# Antibody Fv design against a Eubacteriales helix-turn-helix protein

An aspartate near the end of a helix stood out in the site on this target, a helix-turn-helix protein from Eubacteriales. It offered a negative charge on a surface that also carried arginines on neighboring strands. All structures and binding effects described here were computed, and none was measured.

Target sequence, possibly a single domain of the protein: MKETARGGYGIVYREIMRNPDIPPESKAIYAYLCSFAGNGDTCYPRVETMQKELCMGKQRFNKYMSILIDSGVVVREREKVGNLAGHNVYKITHRADFS

Starting Fv: VH: QVQLQQSGAELVRPGTSVKMSCKAAGYSLVNLEIGWIKQRPGHGLEWIGDILFYNLKTNYNEKFKVKATLTADTSSVTAYMQLSSLTSEDSAIYYCTRLSEGMAKYWGQGTLVTVSA VL: DIVMTQSPSSLAMSVGQKVTLSCKSSQSLYYSGNNNDYLAWYQQKPGQSPKMLVYFADNRNSGVPDRFIGSGSGTDFTLTISSVQAEDLADYFCQQALQLPLTFGAGTKLELK

Co-folded model of the target and the binder:
């Protein structure tokens, strides 16, 4: 799904964008997620689409997404389906905790 | 860096229980997942289970489900593992780890448990 | 349970040599939801805790020297040390994180020649 300039938008929090411990690439992913989620909701494109649209390869995306997760800006919803250990459901808290 | 500080070595008798701790610092409680891993000389590494601080939900390896009990105290940011009905097979180093996507990103220094017959 | 098989079990090396360690899984570790292989590599030096070198098969963890290179996909993975240093003497473990229970390989021991 692609929003035009007349359509979708999201809210990014200044505190995240001003945080010097969050690198530019992580801020770009954060803003991207915000633009699809509105105010903290959960409907995102597939990861391949996000990587393509953010112009980030798999390794770069993984690195900078993990910074958002480790900081708590993005919360991984832990749902085990059958035996699967991993999952892709993420929610945005708009808070970074580095202490 | 995240620091995981584990409790000290234990010398215990068969049939007793032991409870060890893992104090975490550095990251948001919301995504803090602590896993426990057993290492015996010559037997490699075995995942025992994990606990997520945000809702205290646990996952256990079926091999350890009766042996191990995982808990956490969110106010002190400390995870605990209790091992019950100890036998010589429980003699090992037990690590706590901070899991990210099921991969152990940070490791505690380990707690040595020796079960002496 | 996904079985992780590492080879060789031990390997003697000289400083400066290129070393390749093998890890094979009994099932594919690929997850289509994020296009990653759920495979990690750990280094454990004598008397120390393990430390993660590589995640998602080929992502080097922060602070890990460039000489450590993870590669592979599906069921076949390698960790390459391009120019071995004396401090690389350790046990190396692979681990899958796709399915519970999480499982580890038996390890490869790197020794000084």
């Amino acid at each position: 799904m692609k929003e035009t300039a007349r359509g979708g938008y999201g809210i990014v929090y200044r505190e995240i964008m001003r945080n010097p411990d969050i690198p530019p690439e992580s801020k770009a992913i954060y803003a991207y997620l915000c633009s699809f989620a509105g105010n903290g909701d959960t409907c995102y494109p597939r990861v391949e689409t996000m990587q393509k649209e953010l112009c980030m390869g798999k390794q770069r995306f993984n690195k900078y997404m993990s910074i958002l997760i480790d900081s708590g800006v993005v919360v991984r919803e832990r749902e085990k389906v059958g035996n699967l250990a991993g999952h892709n459901v993420y929610k945005i808290t708009h808070r970074a905790d580095f202490s | 860096q995240v620091q995981l500080q584990q409790s000290g070595a234990e010398l215990v008798r068969p049939g007793t229980s032991v409870k060890m701790s893992c104090k975490a610092a550095g990251y948001s409680l919301v995504n803090l997942e602590i896993g426990w891993i057993k290492q015996r000389p010559g037997h490699g590494l075995e995942w025992i289970g994990d606990i997520l601080f945000y809702n205290l939900k646990t996952n256990y390896n079926e091999k350890f489900k009766v042996k191990a009990t995982l808990t956490a105290d969110t106010s002190s940011v400390t995870a605990y593992m209790q091992l019950s009905s100890l036998t010589s097979e429980d003699s090992a180093i037990y690590y706590c780890t901070r899991l990210s996507e099921g991969m152990a990103k940070y490791w505690g220094q380990g707690t040595l448990v020796t079960v002496s017959a | 349970d996904i079985v992780m098989t590492q080879s060789p079990s031990s390997l003697a090396m000289s400083v400066g040599q290129k070393v390749t360690l093998s890890c094979k899984s009994s099932q594919s570790l690929y997850y289509s939801g994020n296009n990653n292989d759920y495979l990690a590599w750990y280094q454990q030096k004598p008397g120390q805790s393990p430390k993660m070198l590589v995640y998602f098969a080929d992502n080097r963890n922060s602070g890990v020297p460039d000489r450590f290179i993870g590669s592979g996909s599906g069921t076949d993975f390698t960790l390459t040390i391009s120019s071995v240093q004396a401090e690389d003497l350790a046990d190396y473990f692979c681990q899958q994180a796709l399915q519970l229970p999480l499982t580890f390989g038996a390890g490869t021991k790197l020794e000084l020649k």

Residues are numbered sequentially along each chain, without an antibody numbering scheme. At the start, heavy-chain K105 formed a salt bridge with that aspartate, target D70, while heavy-chain E101 and E33 paired with target R76 and R78. The light chain lay against target K58, Q59 and N62 and reached the segment around target L84. Each mutant was built on the best design so far and compared with it.

## 1. Heavy-chain L52Y and light-chain L98Y

Heavy-chain L52, in CDR-H2, had no steady target contact. Light-chain L98, in CDR-L3, packed against target L84 and made a backbone hydrogen bond with A85. With tyrosine at both positions, predicted binding was about the same, and neither was kept.

Heavy-chain Y52 only grazed target R78, and light-chain Y98 only grazed L84 and A85. Some contacts elsewhere also lapsed, including heavy-chain Y27 against target D70. The larger rings apparently found nowhere to pack closely.

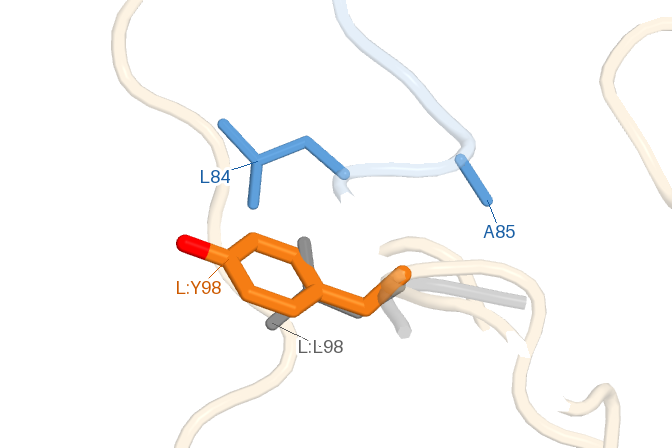
Light-chain L98Y beside target L84 and A85, with the old side chain in gray, the new one in orange and target residues in blue. Throughout, dashed lines are the polar contacts of just the one model drawn; the text follows the consensus of the predictions, so the two can differ.

## 2. Light-chain Q99F

Light-chain Q99, in CDR-L3, rested against target N83 and L84. Phenylalanine made no appreciable difference to predicted binding and was dropped. The ring packed against the same residues, which suggests that this contact did not depend on a polar side chain.

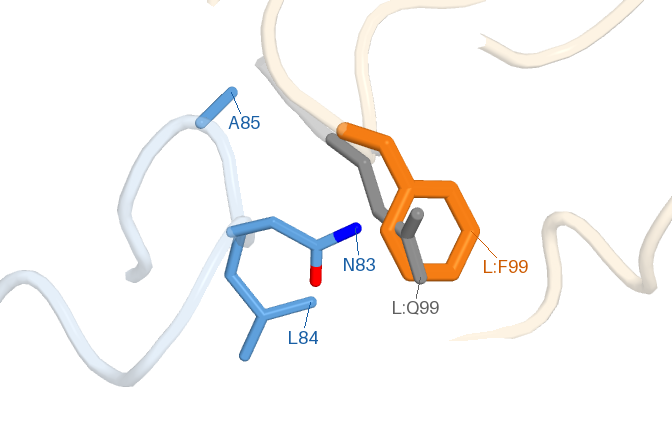
Light-chain Q99F with target N83, L84 and A85.

## 3. Light-chain L102M

Light-chain L102, also in CDR-L3, made glancing contact with target A85. Predicted binding held level with methionine, so leucine stayed. M102 had no steady target contact, and the original touch had probably contributed little.

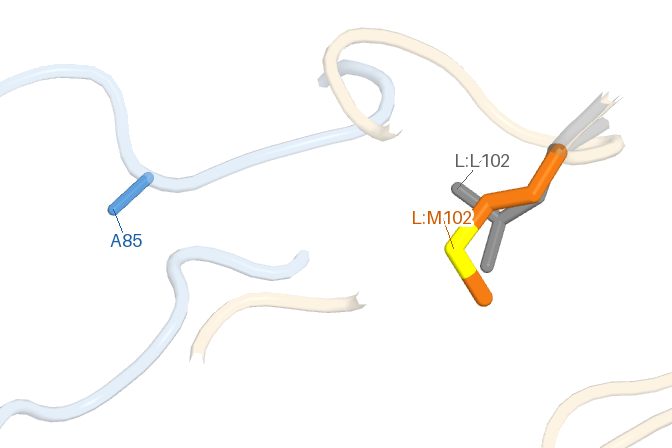
Light-chain L102M near target A85.

## 4. Heavy-chain S100T and light-chain A97G

Heavy-chain S100, in CDR-H3, brushed target D70, and light-chain A97, in CDR-L3, brushed target A85. The double mutant left predicted binding essentially unchanged and was set aside. Both new residues kept those faint contacts. Threonine retains serine's hydroxyl and glycine removes only a methyl group, so the target likely met much the same surface.

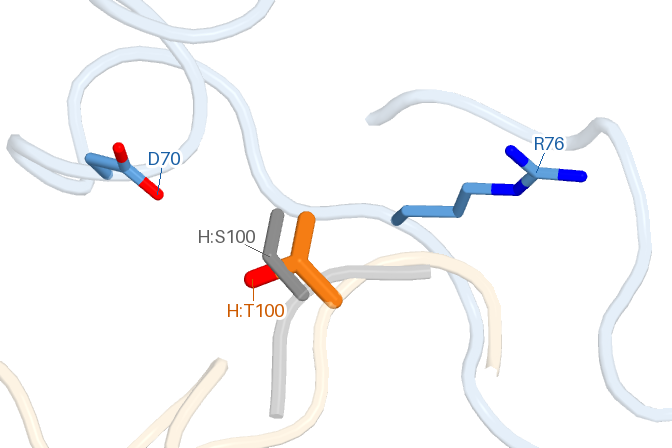
Heavy-chain S100T with target D70 and R76.

## 5. Heavy-chain Y54F

Heavy-chain Y54, in CDR-H2, made no lasting contact with the target. Removing its hydroxyl gave similar predicted binding, and the starting Fv remained the best design so far. F54 also stayed clear of the target, consistent with a hydroxyl that had no partner there.

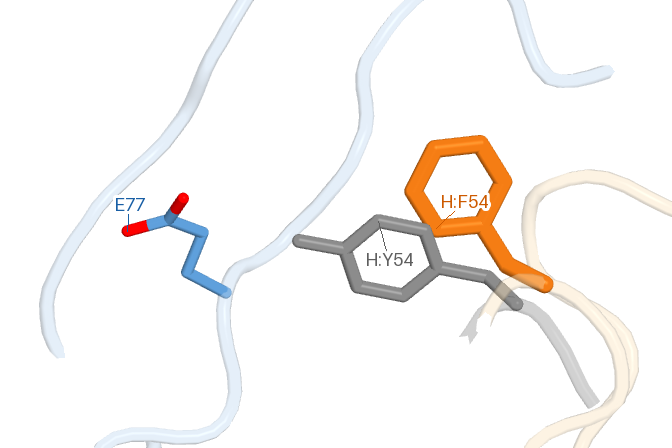
Heavy-chain Y54F with target E77.

## 6. Heavy-chain L29R and light-chain N34S

Heavy-chain L29, in CDR-H1, had no steady target contact, while light-chain N34, in CDR-L1, packed against target V47. Predicted binding became stronger, and both substitutions were carried forward.

R29 made no steady contact either, and S34 only skimmed target V47 and N88, but the Fv shifted on the target. Light-chain Y31 and Y38 now packed against target R78, which lost its salt bridge with heavy-chain E33. Light-chain N59 gained packing against target N62. The benefit may have come from this new seating, since aromatic rings stack well against arginine, but it could not be assigned to either substitution.

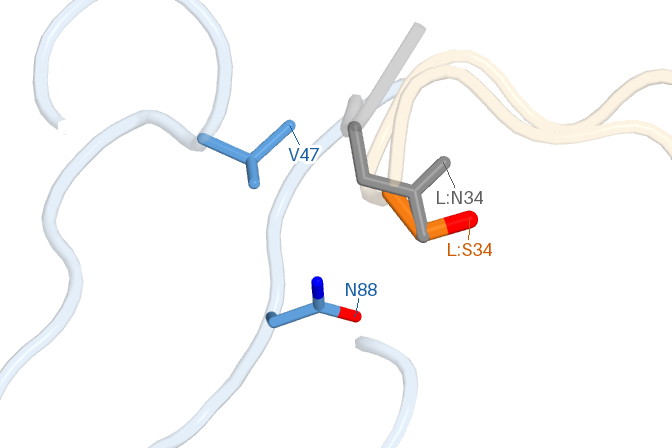
Light-chain N34S with target V47 and N88.

## 7. Heavy-chain L52N

Heavy-chain L52 still had no steady partner on the target. Asparagine gave stronger predicted binding, and this mutant became the best design so far.

N52 did not engage the target, and heavy-chain N31 lost a hydrogen bond to the backbone of target V74, so the contacts did not explain the gain. An effect on the shape of CDR-H2 was one possibility.

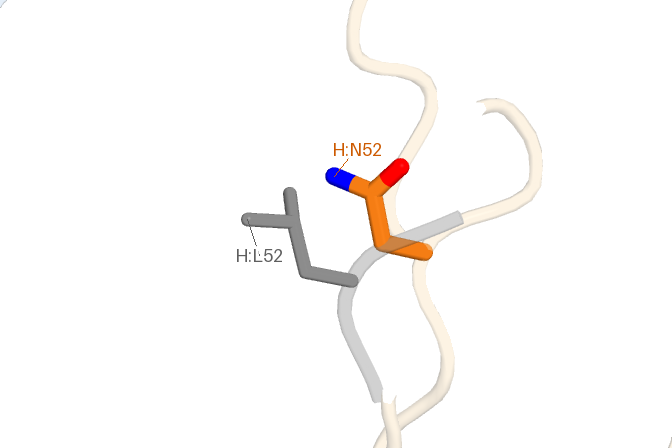
Heavy-chain L52N, with no target residue close enough to be drawn.

## 8. Heavy-chain V30H

Heavy-chain V30, in CDR-H1, packed against target G72 and T93. With histidine there, predicted binding was weaker, and valine was retained.

H30 still met target G72 but lay against D97 instead of T93. A compact, nonpolar side chain probably fitted between these loop residues better than a larger, polar ring.

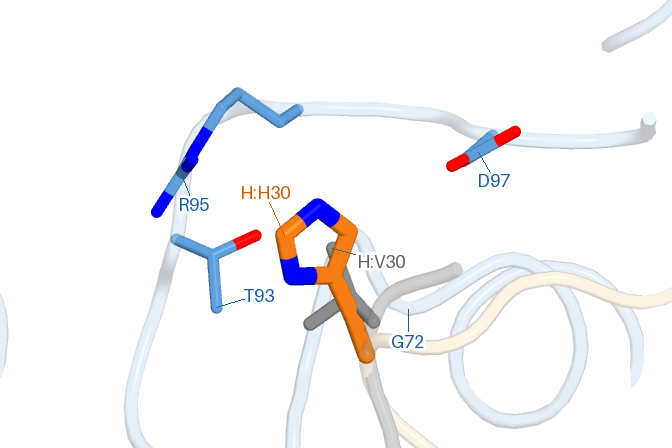
Heavy-chain V30H with target G72, T93, R95 and D97.

## 9. Light-chain Y55K

Light-chain Y55, a framework residue just before CDR-L2, lightly touched target N62, K63 and S66. Lysine made predicted binding much weaker and was rejected.

K55 formed a salt bridge with target D70, but light-chain F56 came off target N62, and light-chain N59 lost its packing and hydrogen bond with target Q59. The tyrosine may have held CDR-L2 against the helix, a role that a new charge pair could not replace.

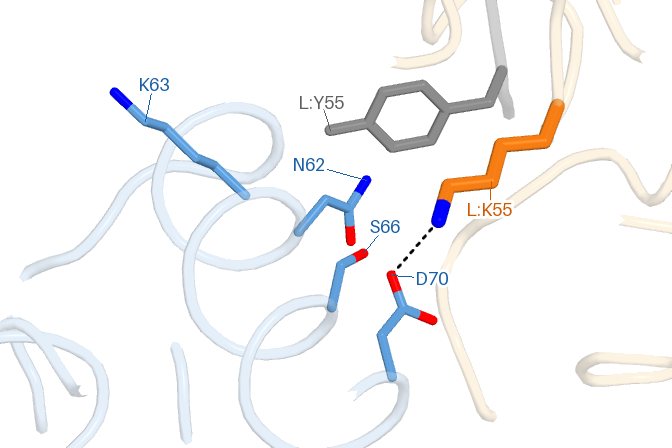
Light-chain Y55K with target N62, K63, S66 and D70.

## 10. Light-chain Y55H

The same tyrosine, at the edge of target N62, K63 and S66, was changed to histidine. Predicted binding was again far weaker, and Y55 stayed.

The complex could not be modelled with confidence, so no new contacts could be assigned. Taken with the lysine mutant, this suggested that the position needed tyrosine's size and hydrophobic surface, which a smaller, more polar ring lacked.

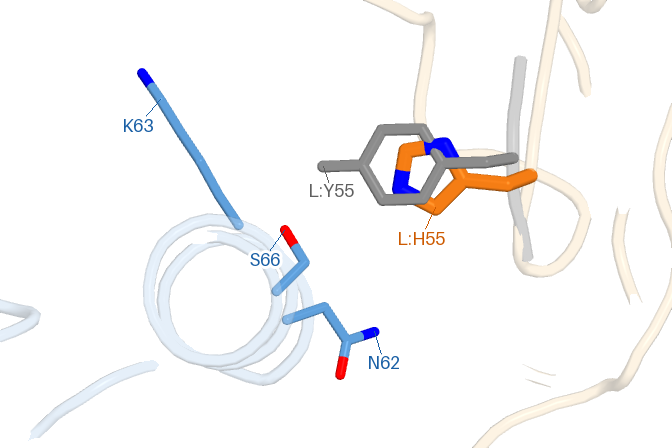
Light-chain Y55H with target N62, K63 and S66.

## 11. Heavy-chain S100E

In the best design so far, heavy-chain S100 made a hydrogen bond with target D70. Glutamate led to much weaker predicted binding and was discarded.

E100 made a hydrogen bond with target S66 but brought its negative charge close to D70. Repulsion probably outweighed that bond and those gained elsewhere. The neutral threonine tolerated in mutant 4 fitted this reading.

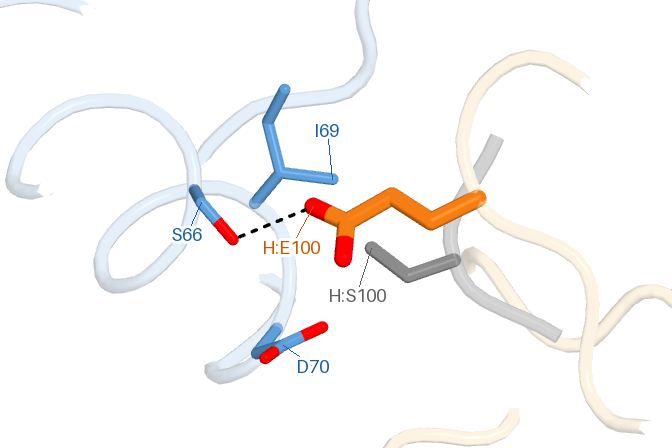
Heavy-chain S100E with target S66, I69 and D70.

## 12. Light-chain N35Y and F56R

Light-chain N35, in CDR-L1, made a backbone hydrogen bond with target K58, and light-chain F56, in CDR-L2, packed against target N62. Predicted binding was far weaker for the pair, and neither was adopted.

No reliable placement of the Fv emerged. Tyrosine may have crowded CDR-L1, or arginine may have been unwelcome near target K58 and K63, but the two effects could not be separated.

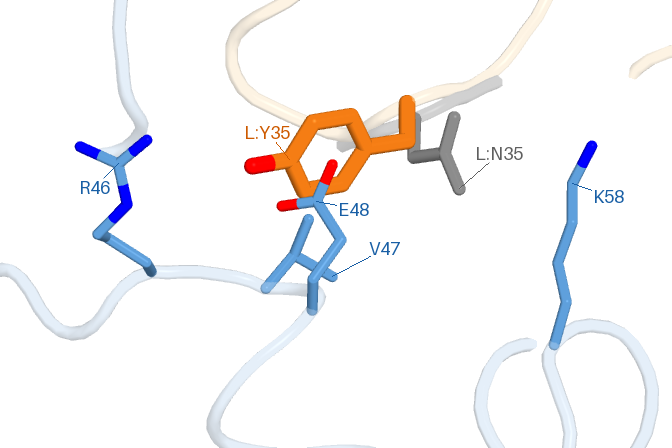
Light-chain N35Y, laid onto the earlier design's pose, with target R46, V47, E48 and K58.

## 13. Light-chain Y38K and F56W

Light-chain Y38, in CDR-L1, packed against target R78, and light-chain F56 against target N62. This mutant had much weaker predicted binding, so both original residues stayed.

W56 kept the contact with target N62 and also reached R76, while K38 placed a positive charge near R76. Light-chain Y31 and A97 lost their hold on target R78, and light-chain N36 lost its hydrogen bond with target N62. Charge repulsion and the loss of aromatic packing were plausible causes, although the bulkier tryptophan may have contributed.

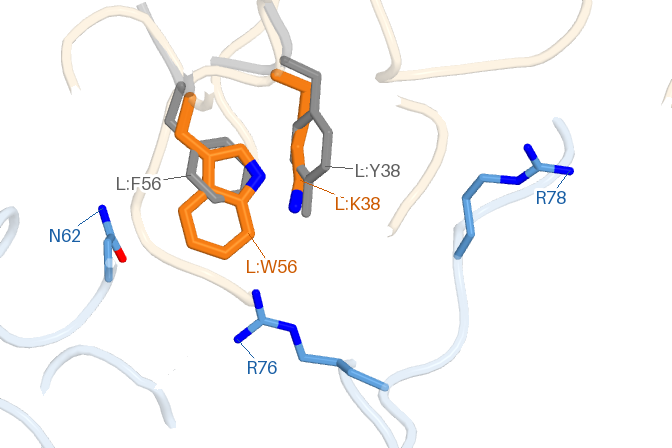
Light-chain F56W and Y38K with target N62, R76 and R78.

## 14. Heavy-chain N31D and light-chain S34D

Heavy-chain N31, in CDR-H1, packed against target V75, and light-chain S34 skimmed target V47, R76 and N88. The two aspartates gave weaker predicted binding and were not kept.

Heavy-chain D31 left V75 and only grazed target S71 and G72. Light-chain D34 kept the same faint contacts without forming a salt bridge to R76. Neither charge found a partner, which may have left the cost of shedding water unpaid, though neither substitution was tested alone.

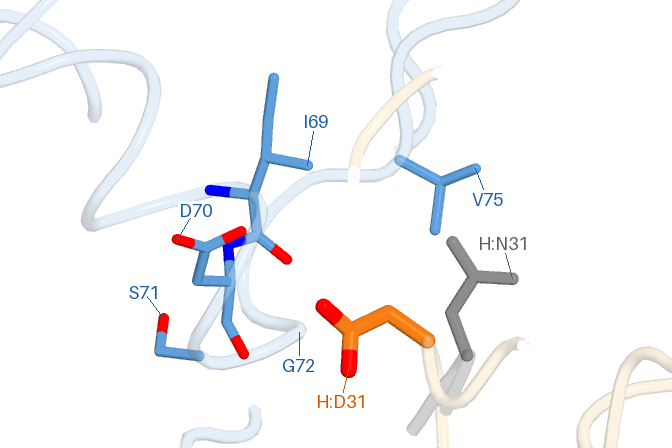
Heavy-chain N31D with target I69, D70, S71, G72 and V75.

## 15. Heavy-chain E101Y

Heavy-chain E101, in CDR-H3, packed against target I69 and formed a salt bridge with R76. Tyrosine left predicted binding much weaker, and glutamate was retained.

Y101 packed against both residues but could not supply the salt bridge. Heavy-chain S100 lost its hydrogen bond with target D70, and light-chain Y31 lost target R78 and H87. New salt bridges from heavy-chain E33 and D50 to R78 did not compensate. The charge pair with R76 probably helped position both chains.

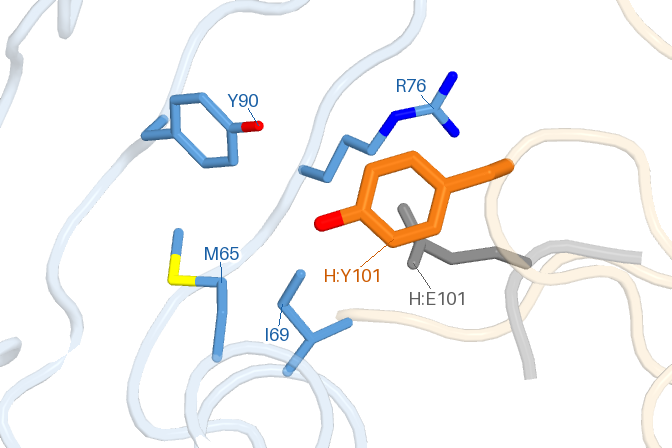
Heavy-chain E101Y with target M65, I69, R76 and Y90.

## 16. Light-chain S28G and S34N

In CDR-L1, light-chain S28 had no steady target contact, and S34 lay loosely against target V47, R76 and N88. Predicted binding scarcely changed, and both serines stayed.

G28 remained out of contact, while the restored N34 packed against target R76. Serine at position 34 therefore seemed dispensable in this background, unless the glycine had masked an effect.

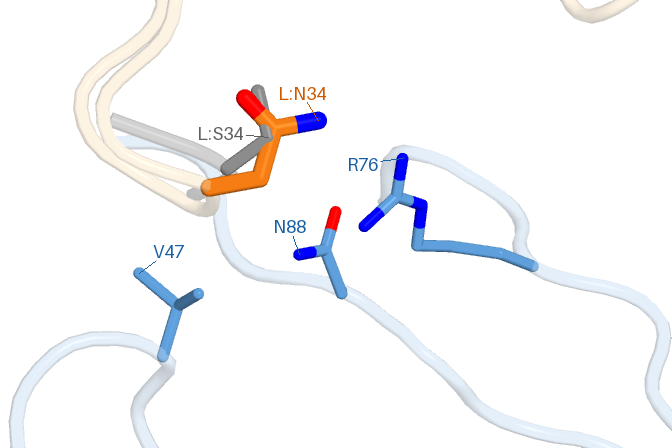
Light-chain S34N with target V47, R76 and N88.

## 17. Heavy-chain Y54S

Heavy-chain Y54 remained without a steady target contact. Predicted binding was stronger with serine, and the substitution was kept.

S54 made no steady contact itself, but CDR-H1 gained a hold on the target's C-terminal tail. Heavy-chain S28 packed against target F98, heavy-chain R29 formed a salt bridge with target D97, and heavy-chain V30 packed against target R95. Removing the ring, which phenylalanine had preserved, may have given CDR-H1 room to settle.

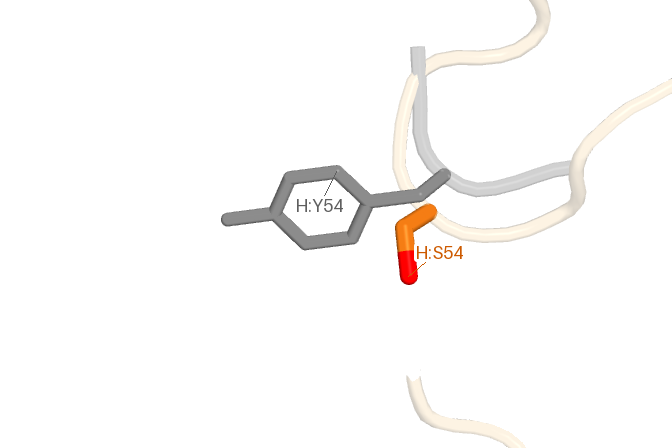
Heavy-chain Y54S, with no target residue near enough to be shown.

## The best design and what the target wants

Mutant 17 was the best overall, with much stronger predicted binding than the starting Fv and a confidently modelled interface. It carried heavy-chain L29R, L52N and Y54S and light-chain N34S.

Final Fv: VH: QVQLQQSGAELVRPGTSVKMSCKAAGYSRVNLEIGWIKQRPGHGLEWIGDINFSNLKTNYNEKFKVKATLTADTSSVTAYMQLSSLTSEDSAIYYCTRLSEGMAKYWGQGTLVTVSA VL: DIVMTQSPSSLAMSVGQKVTLSCKSSQSLYYSGSNNDYLAWYQQKPGQSPKMLVYFADNRNSGVPDRFIGSGSGTDFTLTISSVQAEDLADYFCQQALQLPLTFGAGTKLELK

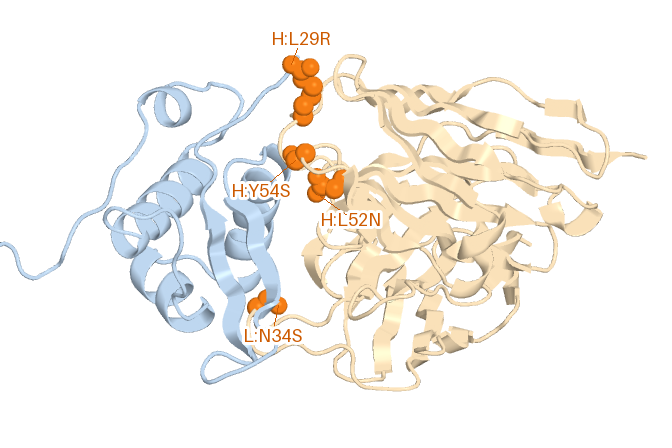
The final complex, with the target in pale blue, the Fv in pale orange and side chains that differ from the start as orange spheres.

The predictions favored a CDR-H3 matched to the target's charges: glutamate at heavy-chain 101 for target R76, and a small hydroxyl side chain at heavy-chain 100 beside target D70, which also paired with heavy-chain K105. In CDR-H1, they favored compact valine at heavy-chain 30, with R29 reaching target D97 and neutral N31 against target V75. Small polar residues at heavy-chain 52 and 54 appeared to help indirectly.

Aromatic residues carried much of the light-chain interface, with Y31 and Y38 against target R78 and Y55 and F56 against target N62. Light-chain N36 and N59 added hydrogen bonds to that asparagine. Larger rings in CDR-L3 brought no predicted gain.

The predictions argued against a negative charge beside target D70, a positive charge beside target R76, a bulky polar residue at heavy-chain 30, and giving up heavy-chain E101 or light-chain Y55, even when new salt bridges formed as a result.